# Mutating a nanobody against Clostridium FliT

The target was the flagellar protein FliT from Clostridium, possibly a single domain of it, and the binder was a 112-residue nanobody (VHH). Nothing here was made or assayed: every structure and every effect on binding is a prediction.

Target sequence: MNELRESLVKFNKLTLKIINNIKEGNIDSIDSLMDDRQEIINLIESIDYSKEEFIEICTELKIIENNNELEKMIKNKKEELRNEIGELKVTRKANSGYNHRNSNGLIFSKKI

Starting nanobody: EVQLVESGGGLVQAGGSLRLSCVASGITFEFDAAAWYRQPPGNERDWVATIIDTYTFYADSVKGRFTVSRDNAKNTLYLQMNSLEPEDTATYYCWDADNDIWGQGTLVTVSS

Predicted starting complex, target first:
């Protein structure tokens, strides 16, 4: 049984689910899905695996490509919110949750 | 409680085809992220194919010969296996990512 592959499938599922929700304009669930994704990252960090095994599975499941798409969509969504807030002159800043999730690179930094 | 039951295994000549089914039972179930694995006699369980929403992913050894699909109206996951080779001989298992559950397996034997 390959605990790493199973965790990466779950990670990829959450990534694709967030992407689809953003495309559909459903932003209410994004924070909780991002929290679930972070919990999977934490689990993966506790698993003993080789760099070669990690790269192979990520390639098979296109994980890096999907993660890059999500990061781009979050960046674009943050820009939309900043522009909208500026137009309304509302003093509230964009939700800091987007900033915390946008900077997650821990799994991919282990590739080096 | 959700249970997975594989079927469709059996003895087939090399070059032949089989379609495996994995039926989910329980209250309400939907395959969102699922996979097929196989365990050759005396060997470790190997990944075969994964389906997440509309995306499919395949091990190199089966790419072009096997197709994973699902019919959520029937709570069924499928694996269409074409151009079977003796090396495909294994017990095949389905796995559901959301419930983290496995079926009991169905044996496929490919004779030369």
């Amino acid at each position: 049984m390959n605990e790493l592959r199973e965790s990466l499938v779950k990670f990829n599922k959450l990534t694709l689910k967030i992407i689809n929700n953003i495309k559909e304009g459903n932003i209410d669930s994004i924070d909780s899905l991002m929290d679930d994704r972070q919990e999977i990252i934490n689990l993966i960090e506790s698993i003993d695996y080789s760099k070669e095994e990690f790269i192979e599975i990520c390639t098979e499941l296109k994980i890096i490509e999907n993660n890059n798409e999500l990061e781009k969509m979050i960046k674009n969504k943050k820009e939309e919110l900043r522009n909208e807030i500026g137009e309304l002159k509302v003093t509230r800043k964009a939700n800091s949750g987007y900033n915390h999730r946008n900077s997650n690179g821990l799994i991919f930094s282990k590739k080096i | 409680e959700v249970q997975l039951v594989e079927s469709g295994g059996g003895l087939v000549q090399a070059g032949g085809s089989l379609r495996l089914s994995c039926v989910a039972s329980g209250i309400t179930f939907e395959f969102d992220a699922a996979a097929w694995y196989r365990q050759p006699p005396g060997n470790e369980r190997d990944w075969v194919a994964t389906i997440i929403d509309t995306y499919t992913f395949y091990a190199d050894s089966v790419k072009g010969r096997f197709t994973v699909s699902r019919d959520n109206a029937k709570n069924t996951l499928y694996l269409q296996m074409n151009s079977l080779e003796p090396e495909d001989t294994a017990t095949y298992y389905c796995w559901d990512a959301d419930n983290d559950i496995w079926g009991q397996g169905t044996l496929v034997t490919v004779s030369s």

Residues are numbered sequentially along each chain, without an antibody numbering scheme.

The starting design lay along a helix near the target's N terminus. From CDR3, Trp95 covered the target's Glu6, Val9 and Lys10, while Asp98 and Asp100 formed salt bridges with its Lys13 and Lys10, respectively. Ala33 of CDR1 also met that Lys13. From CDR2, Thr50 touched the target's Val9, Ile52 its Asn12, Lys13 and Leu16, and Tyr55 its Leu16, while Asp53 made a hydrogen bond to its Asn20.

CDR2's Phe57 reached a second patch, at the target's Leu61 and Lys62. The framework contributed too, with Tyr37 on the target's Arg5, Trp47 on its Arg5, Glu60 and Leu61, and Trp102 on its Met1. Each variant was one nanobody mutation made on the running best, initially this design.

## The CDR3 aspartates

Asp98Leu scored below the starting design. The aspartate had paired with the target's Lys13, and leucine, though similar in size, has no charge to offer a lysine. The model could not place this variant reliably, so the lost salt bridge was a likely explanation without a structure to confirm it.

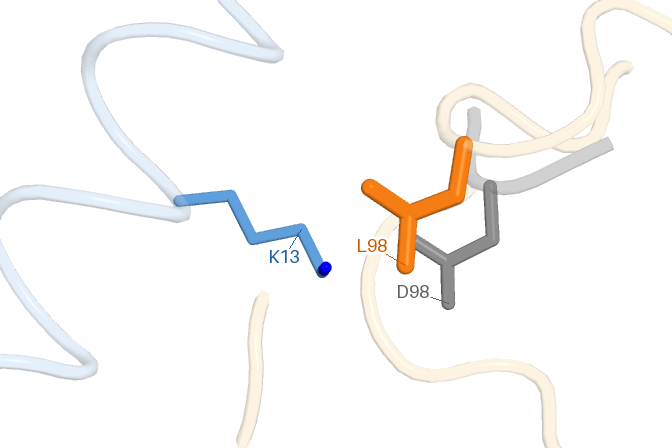
Asp98Leu overlaid on the earlier design's pose near the target's Lys13, with the old side chain gray, the new one orange and target residues blue. Each close-up shows one of several predicted models, with close polar atoms joined by dashes; the discussion ignores those that don't recur across predictions.

Asp100Tyr was also less likely to bind, by the model. Asp100 had been in a mixed environment, attracted to the target's Lys10 but close to the like charge of its Glu6. A neutral tyrosine removes both effects and adds bulk. The resulting pose was uncertain, but the salt bridge may have been worth more than relief from the repulsion.

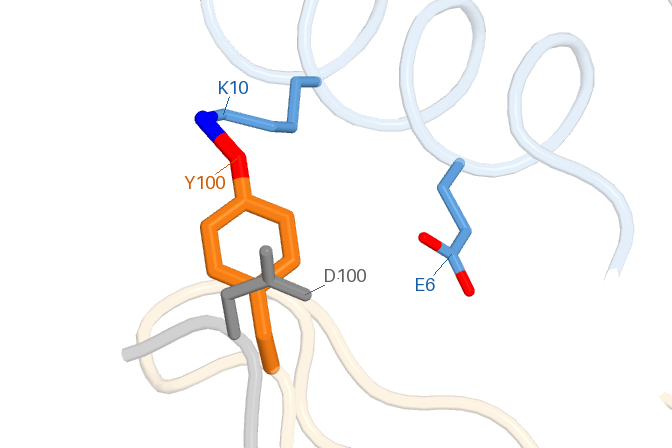
Asp100Tyr beside the target's Glu6 and Lys10.

## Nonpolar side chains of CDR2

With Phe57Met, the design scored below the running best. The phenylalanine had rested against the target's Leu61 and Lys62, and no dependable pose emerged for methionine. Both side chains are hydrophobic, which suggested that this patch also cared about shape: a flexible chain cannot present the same flat surface as a phenyl ring.

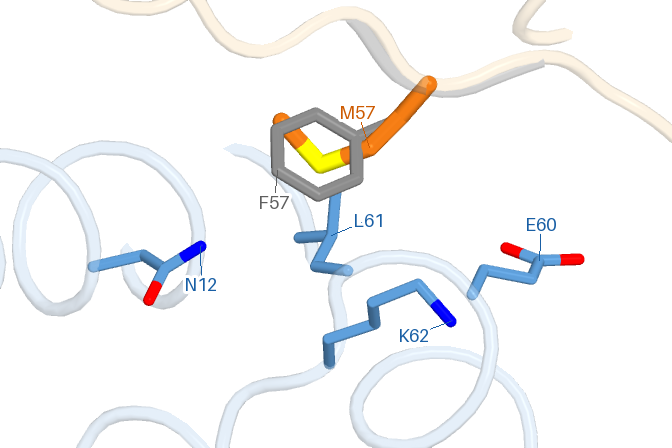
Phe57Met overlaid on the earlier design's pose, with the target's Asn12, Glu60, Leu61 and Lys62.

Ile52Met fell far below the running best. Isoleucine had nestled among the target's Asn12, Lys13 and Leu16, residues that a turn of helix brings together on one face. The variant's placement was unreliable. Methionine is longer and lacks isoleucine's branch near the backbone, so it plausibly fitted that surface less well.

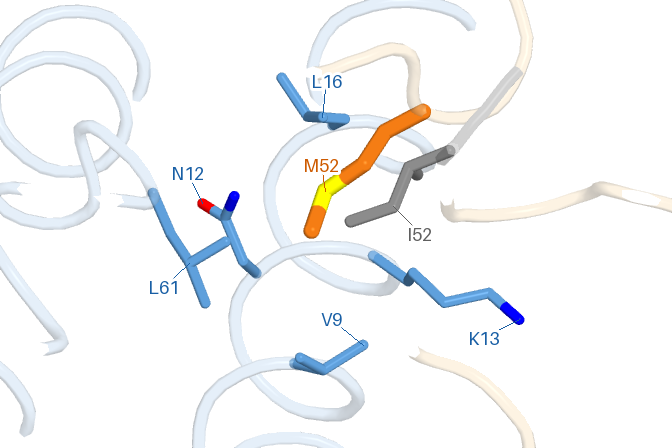
Ile52Met among the target's Val9, Asn12, Lys13, Leu16 and Leu61.

## Along the CDR3 loop

Ala97Phe made binding far less likely, by the model. The alanine had only grazed the target's Val9 and Lys10, and the model found no convincing arrangement with phenylalanine there. A light contact does not guarantee spare room, and the ring may have crowded the helix or the neighboring CDR3 residues.

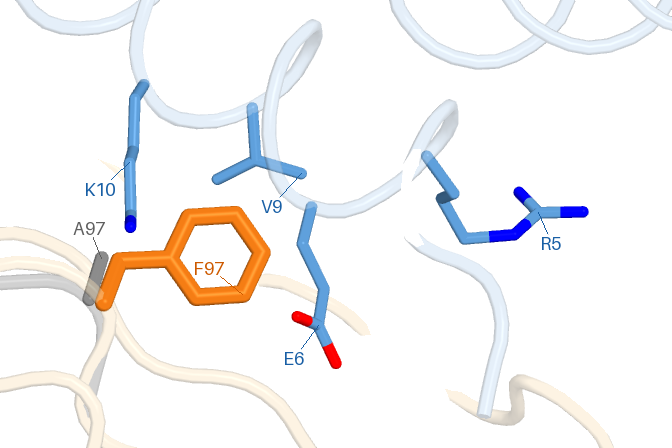
Ala97Phe overlaid on the earlier design's pose, with the target's Arg5, Glu6, Val9 and Lys10.

Trp95Pro likewise scored far below the running best. Tryptophan had spread across the target's Glu6, Val9 and Lys10, where a broad ring can cover both a valine and the carbon stems of charged residues. Proline offers much less surface and also constrains the backbone. With no trustworthy pose, those two possible costs could not be separated.

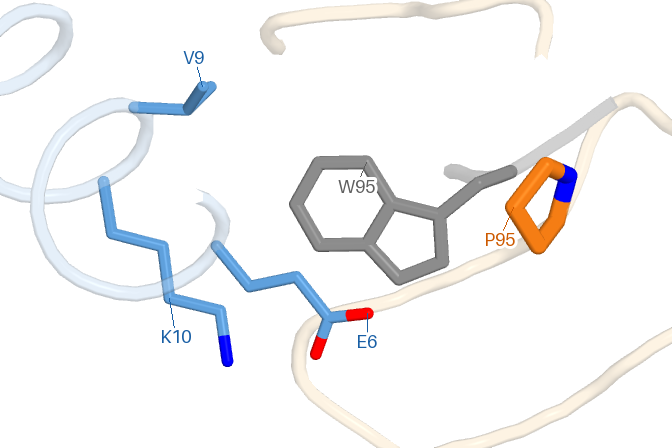
Trp95Pro overlaid on the earlier design's pose, with the target's Glu6, Val9 and Lys10.

Asn99Tyr scored far above the starting design and became the running best. Neither asparagine nor tyrosine kept a consistent contact with the target, so direct contacts did not explain the gain. The tyrosine might have influenced the shape of CDR3 between Asp98 and Asp100, though that was only conjecture. It was carried forward.

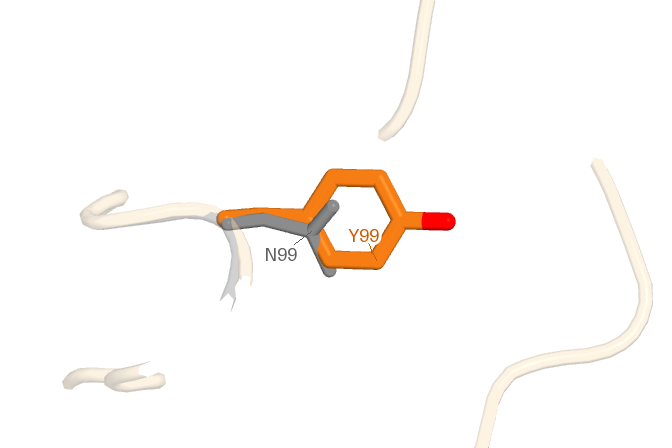
Asn99Tyr, with no target residue near enough to be drawn.

## Side chains on the target's hydrophobic surface

Tyr55Leu, made on the Asn99Tyr design, scored below it. This CDR2 position touched the target's Leu16 both before and after the mutation, so no partner was lost. The tyrosine ring may simply have covered that leucine more fully than a smaller aliphatic side chain could.

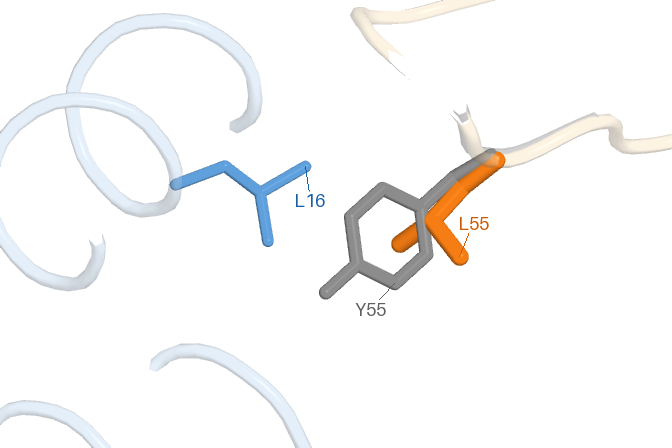
Tyr55Leu next to the target's Leu16.

By the model, Phe57Asn was far less likely to bind than the running best. A small polar amide replaced the ring that had lain on the target's Leu61 and Lys62, and the complex could not be modelled with confidence. Asparagine gives up hydrophobic character as well as ring shape, presumably a poor exchange beside a leucine.

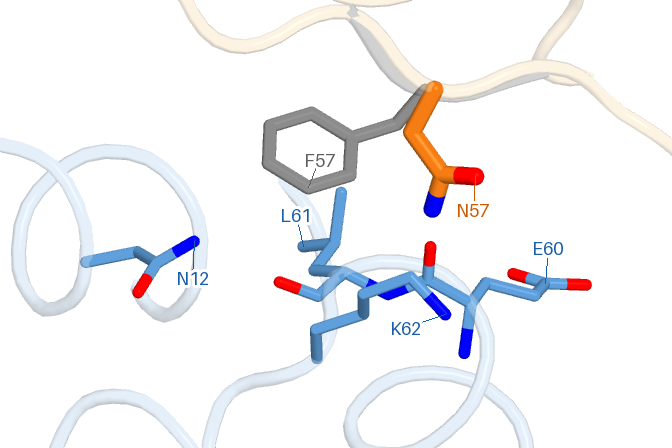
Phe57Asn overlaid on the earlier design's pose, with the target's Asn12, Glu60, Leu61 and Lys62.

Trp95His landed far below the running best. Histidine keeps an aromatic ring, but a smaller, more polar one that would struggle to span the target's Glu6, Val9 and Lys10 as tryptophan had. Its pose was left unresolved. Together with the proline variant, it suggested that this position depended on a large nonpolar surface.

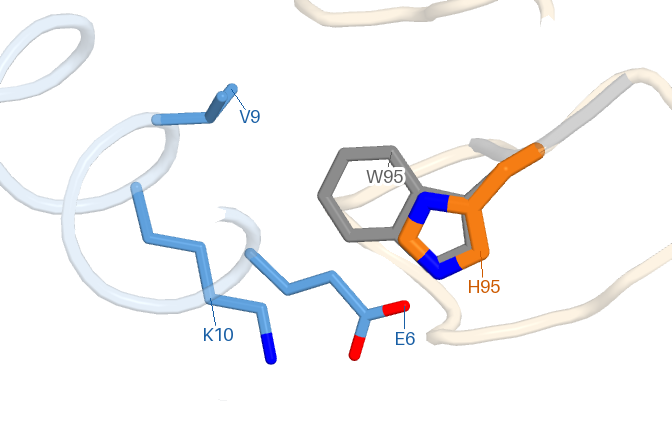
Trp95His overlaid on the earlier design's pose, with the target's Glu6, Val9 and Lys10.

Ile52Leu scored far below the running best as well. In that design, isoleucine reached the target's Val9 in addition to Asn12, Lys13 and Leu16, whereas leucine kept only Asn12 and Leu16. The nanobody's Trp47 also came away from the target's Leu61. Since the two side chains are isomers, the result pointed to the position of the branch more than to size.

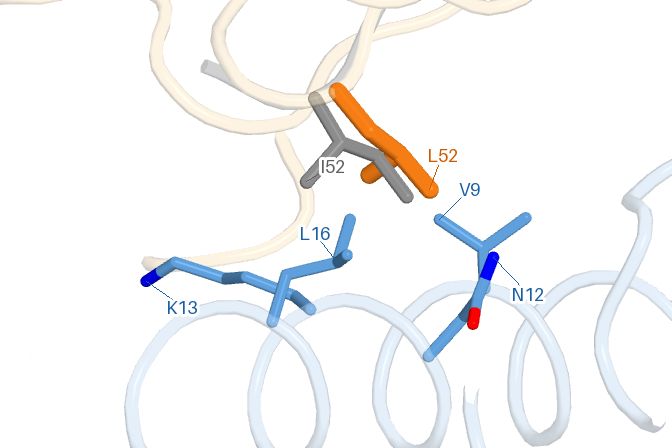
Ile52Leu among the target's Val9, Asn12, Lys13 and Leu16.

## CDR1 beside the target's Lys13

Ala33Arg left the design far less likely to bind, by the model. The small alanine had sat directly against the target's Lys13, and the variant yielded no reliable complex. Arginine brings a long, positively charged side chain to a surface bearing both Lys13 and Lys10, so crowding and repulsion were each plausible.

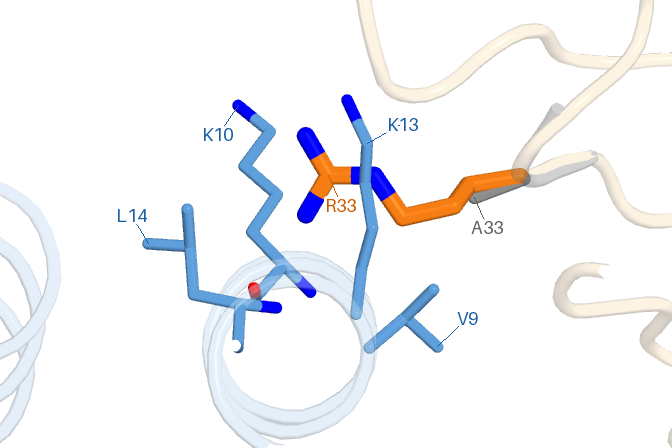
Ala33Arg overlaid on the earlier design's pose, with the target's Val9, Lys10, Lys13 and Leu14.

Asp32Ser scored below the running best. The aspartate had made only marginal contact with the target's Lys13, whereas serine formed a hydrogen bond to it. Elsewhere, the nanobody's Trp47 lost contact with the target's Leu61. Charges attract even without touching, so removing a negative one near the lysine may have cost more than the new bond returned.

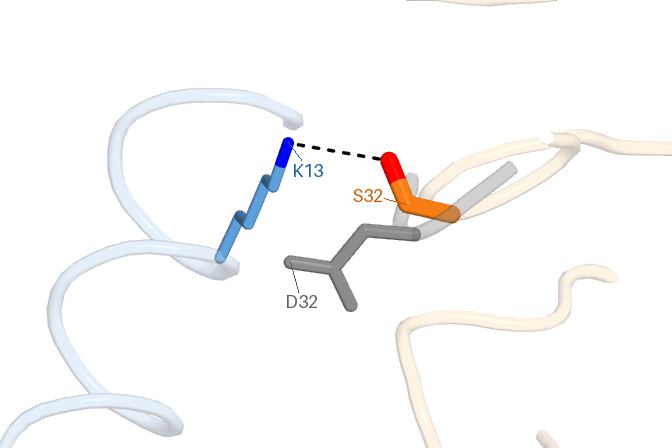
Asp32Ser next to the target's Lys13.

## CDR2 and CDR3 across the two target patches

Phe57Tyr scored above the running best and took its place, joining Asn99Tyr. The ring still lay on the target's Leu61 and Lys62, and no new partner appeared to account for the gain. Tyrosine preserves phenylalanine's shape while adding a hydroxyl, which may have suited the polar surroundings. The contact between the nanobody's Trp47 and the target's Leu61 disappeared here too, so it was evidently dispensable.

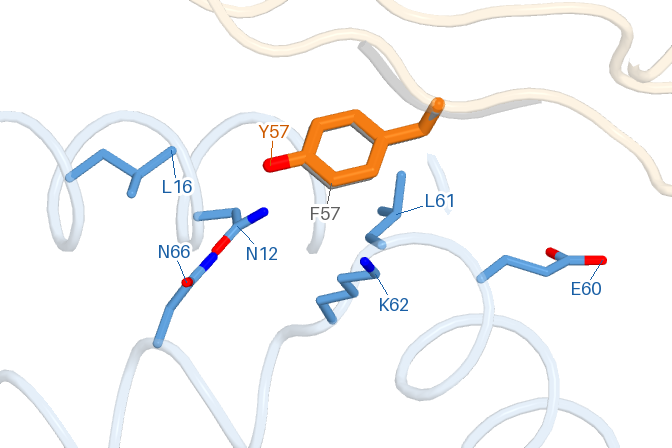
Phe57Tyr with the target's Asn12, Leu16, Glu60, Leu61, Lys62 and Asn66.

Asp98Met, made on the Phe57Tyr/Asn99Tyr design, scored far below it. The salt bridge to the target's Lys13 gave way to a glancing contact. The nanobody's Asp53 paired with that lysine instead, while Thr50 lost the target's Leu61 and Tyr57 lost its Lys62. A salt bridge supplied from CDR2 apparently could not stand in for the one from CDR3.

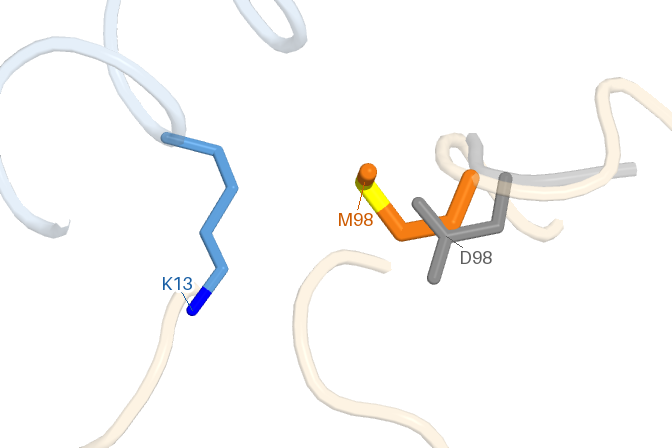
Asp98Met next to the target's Lys13.

Tyr57Trp was far less likely to bind than the running best, by the model. Tryptophan stayed on the target's Leu61 and added a hydrogen bond to that residue's backbone, but it no longer lay against Lys62. The larger ring system probably could not settle across both residues. Aromatic character alone was not enough here, and the preference seemed to be for a single six-membered ring.

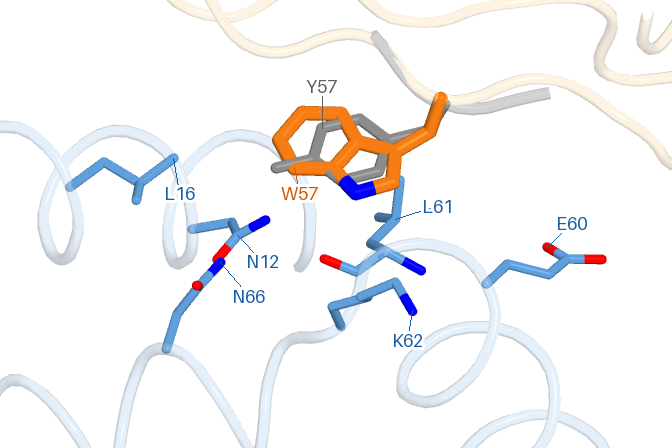
Tyr57Trp with the target's Asn12, Leu16, Glu60, Leu61, Lys62 and Asn66.

Ile52Leu, now on the Phe57Tyr/Asn99Tyr design, again came out far below the running best. Leucine kept the target's Asn12, Lys13 and Leu16 but missed Val9. Other nanobody contacts shifted: Tyr37 moved from the target's Arg5 to its Glu6, Tyr57 gained Glu60, Thr50 lost Leu61 and Tyr55 lost Leu16. The changes suggested that the altered branching disturbed how the whole nanobody sat.

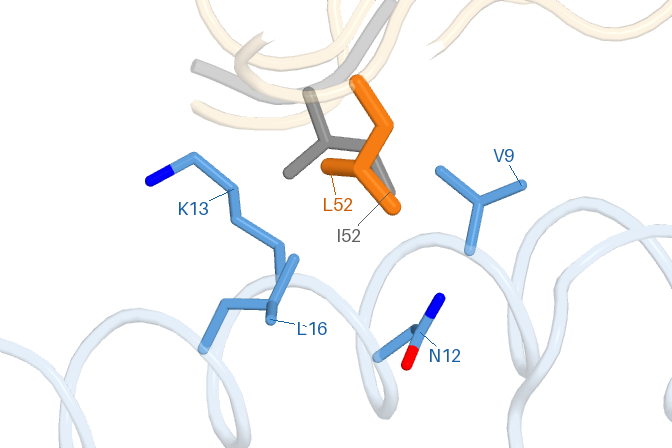
Ile52Leu in the Phe57Tyr/Asn99Tyr design, among the target's Val9, Asn12, Lys13 and Leu16.

For Asp98Tyr, the model put binding as far less likely than for the running best. The salt bridge with the target's Lys13 vanished, and tyrosine found no lasting partner on the target. Leucine, methionine and tyrosine had now all fared worse than aspartate, which was consistent with a need for a short, negatively charged side chain.

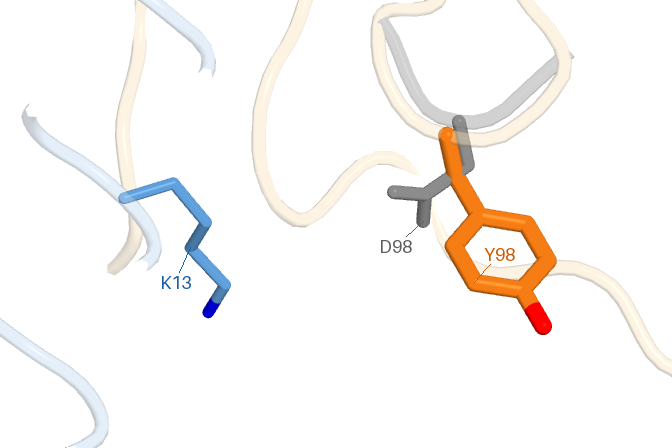
Asp98Tyr near the target's Lys13.

Ile52Val scored far below the running best. Valine keeps isoleucine's branch near the backbone but is one carbon shorter, and it held only the target's Lys13 and Leu16, losing Val9 and Asn12. The nanobody's Asp98 packed more closely against that Lys13, while Tyr37 left the target's Arg5. The site appeared to need isoleucine's reach as well as its branching.

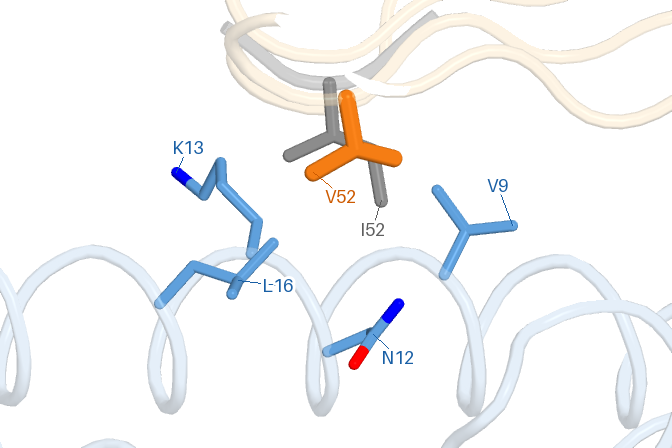
Ile52Val among the target's Val9, Asn12, Lys13 and Leu16.

## What FliT wants from a binder

The best design overall was Phe57Tyr/Asn99Tyr. It scored far above the start, with a predicted interface of moderate confidence.

Final nanobody: EVQLVESGGGLVQAGGSLRLSCVASGITFEFDAAAWYRQPPGNERDWVATIIDTYTYYADSVKGRFTVSRDNAKNTLYLQMNSLEPEDTATYYCWDADYDIWGQGTLVTVSS

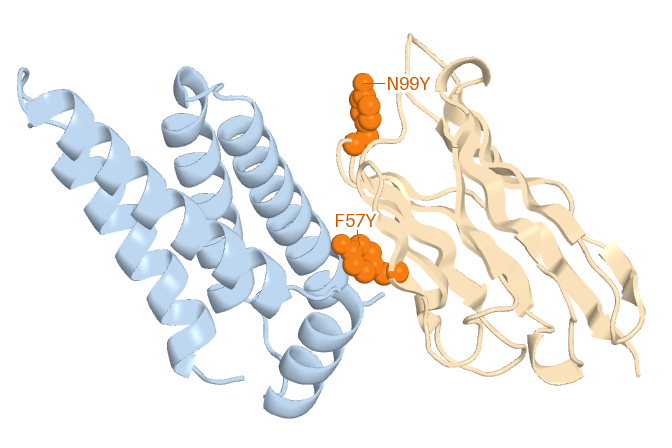
The whole final complex, with the target pale blue, the nanobody pale orange and the mutated side chains, Tyr57 and Tyr99, as orange spheres.

The predictions favored closely fitted hydrophobic side chains along the target's helix. That meant isoleucine at nanobody position 52 against the target's Val9, Asn12, Lys13 and Leu16, tryptophan at 95 over its Glu6 and Val9, and tyrosine at 55 on its Leu16. On the target's Leu61 and Lys62, position 57 did best with tyrosine, followed by phenylalanine. Framework residues Tyr37, Trp47 and Trp102 and CDR2's Thr50 also contacted the target but were never varied.

Around the target's lysines, the model preferred negative charge on the nanobody: Asp98 paired with Lys13, Asp100 paired with Lys10, and Asp32 lying beside Lys13. It also strongly favored tyrosine over asparagine at position 99, for reasons the contacts did not reveal.

The predictions argued against neutralizing those aspartates, putting bulky side chains in place of Ala33 or Ala97, shrinking Trp95, enlarging position 57 to tryptophan, or exchanging Ile52 even for a close relative. They favored keeping shape and charge matched to the target over adding a hydrogen bond at the expense of either.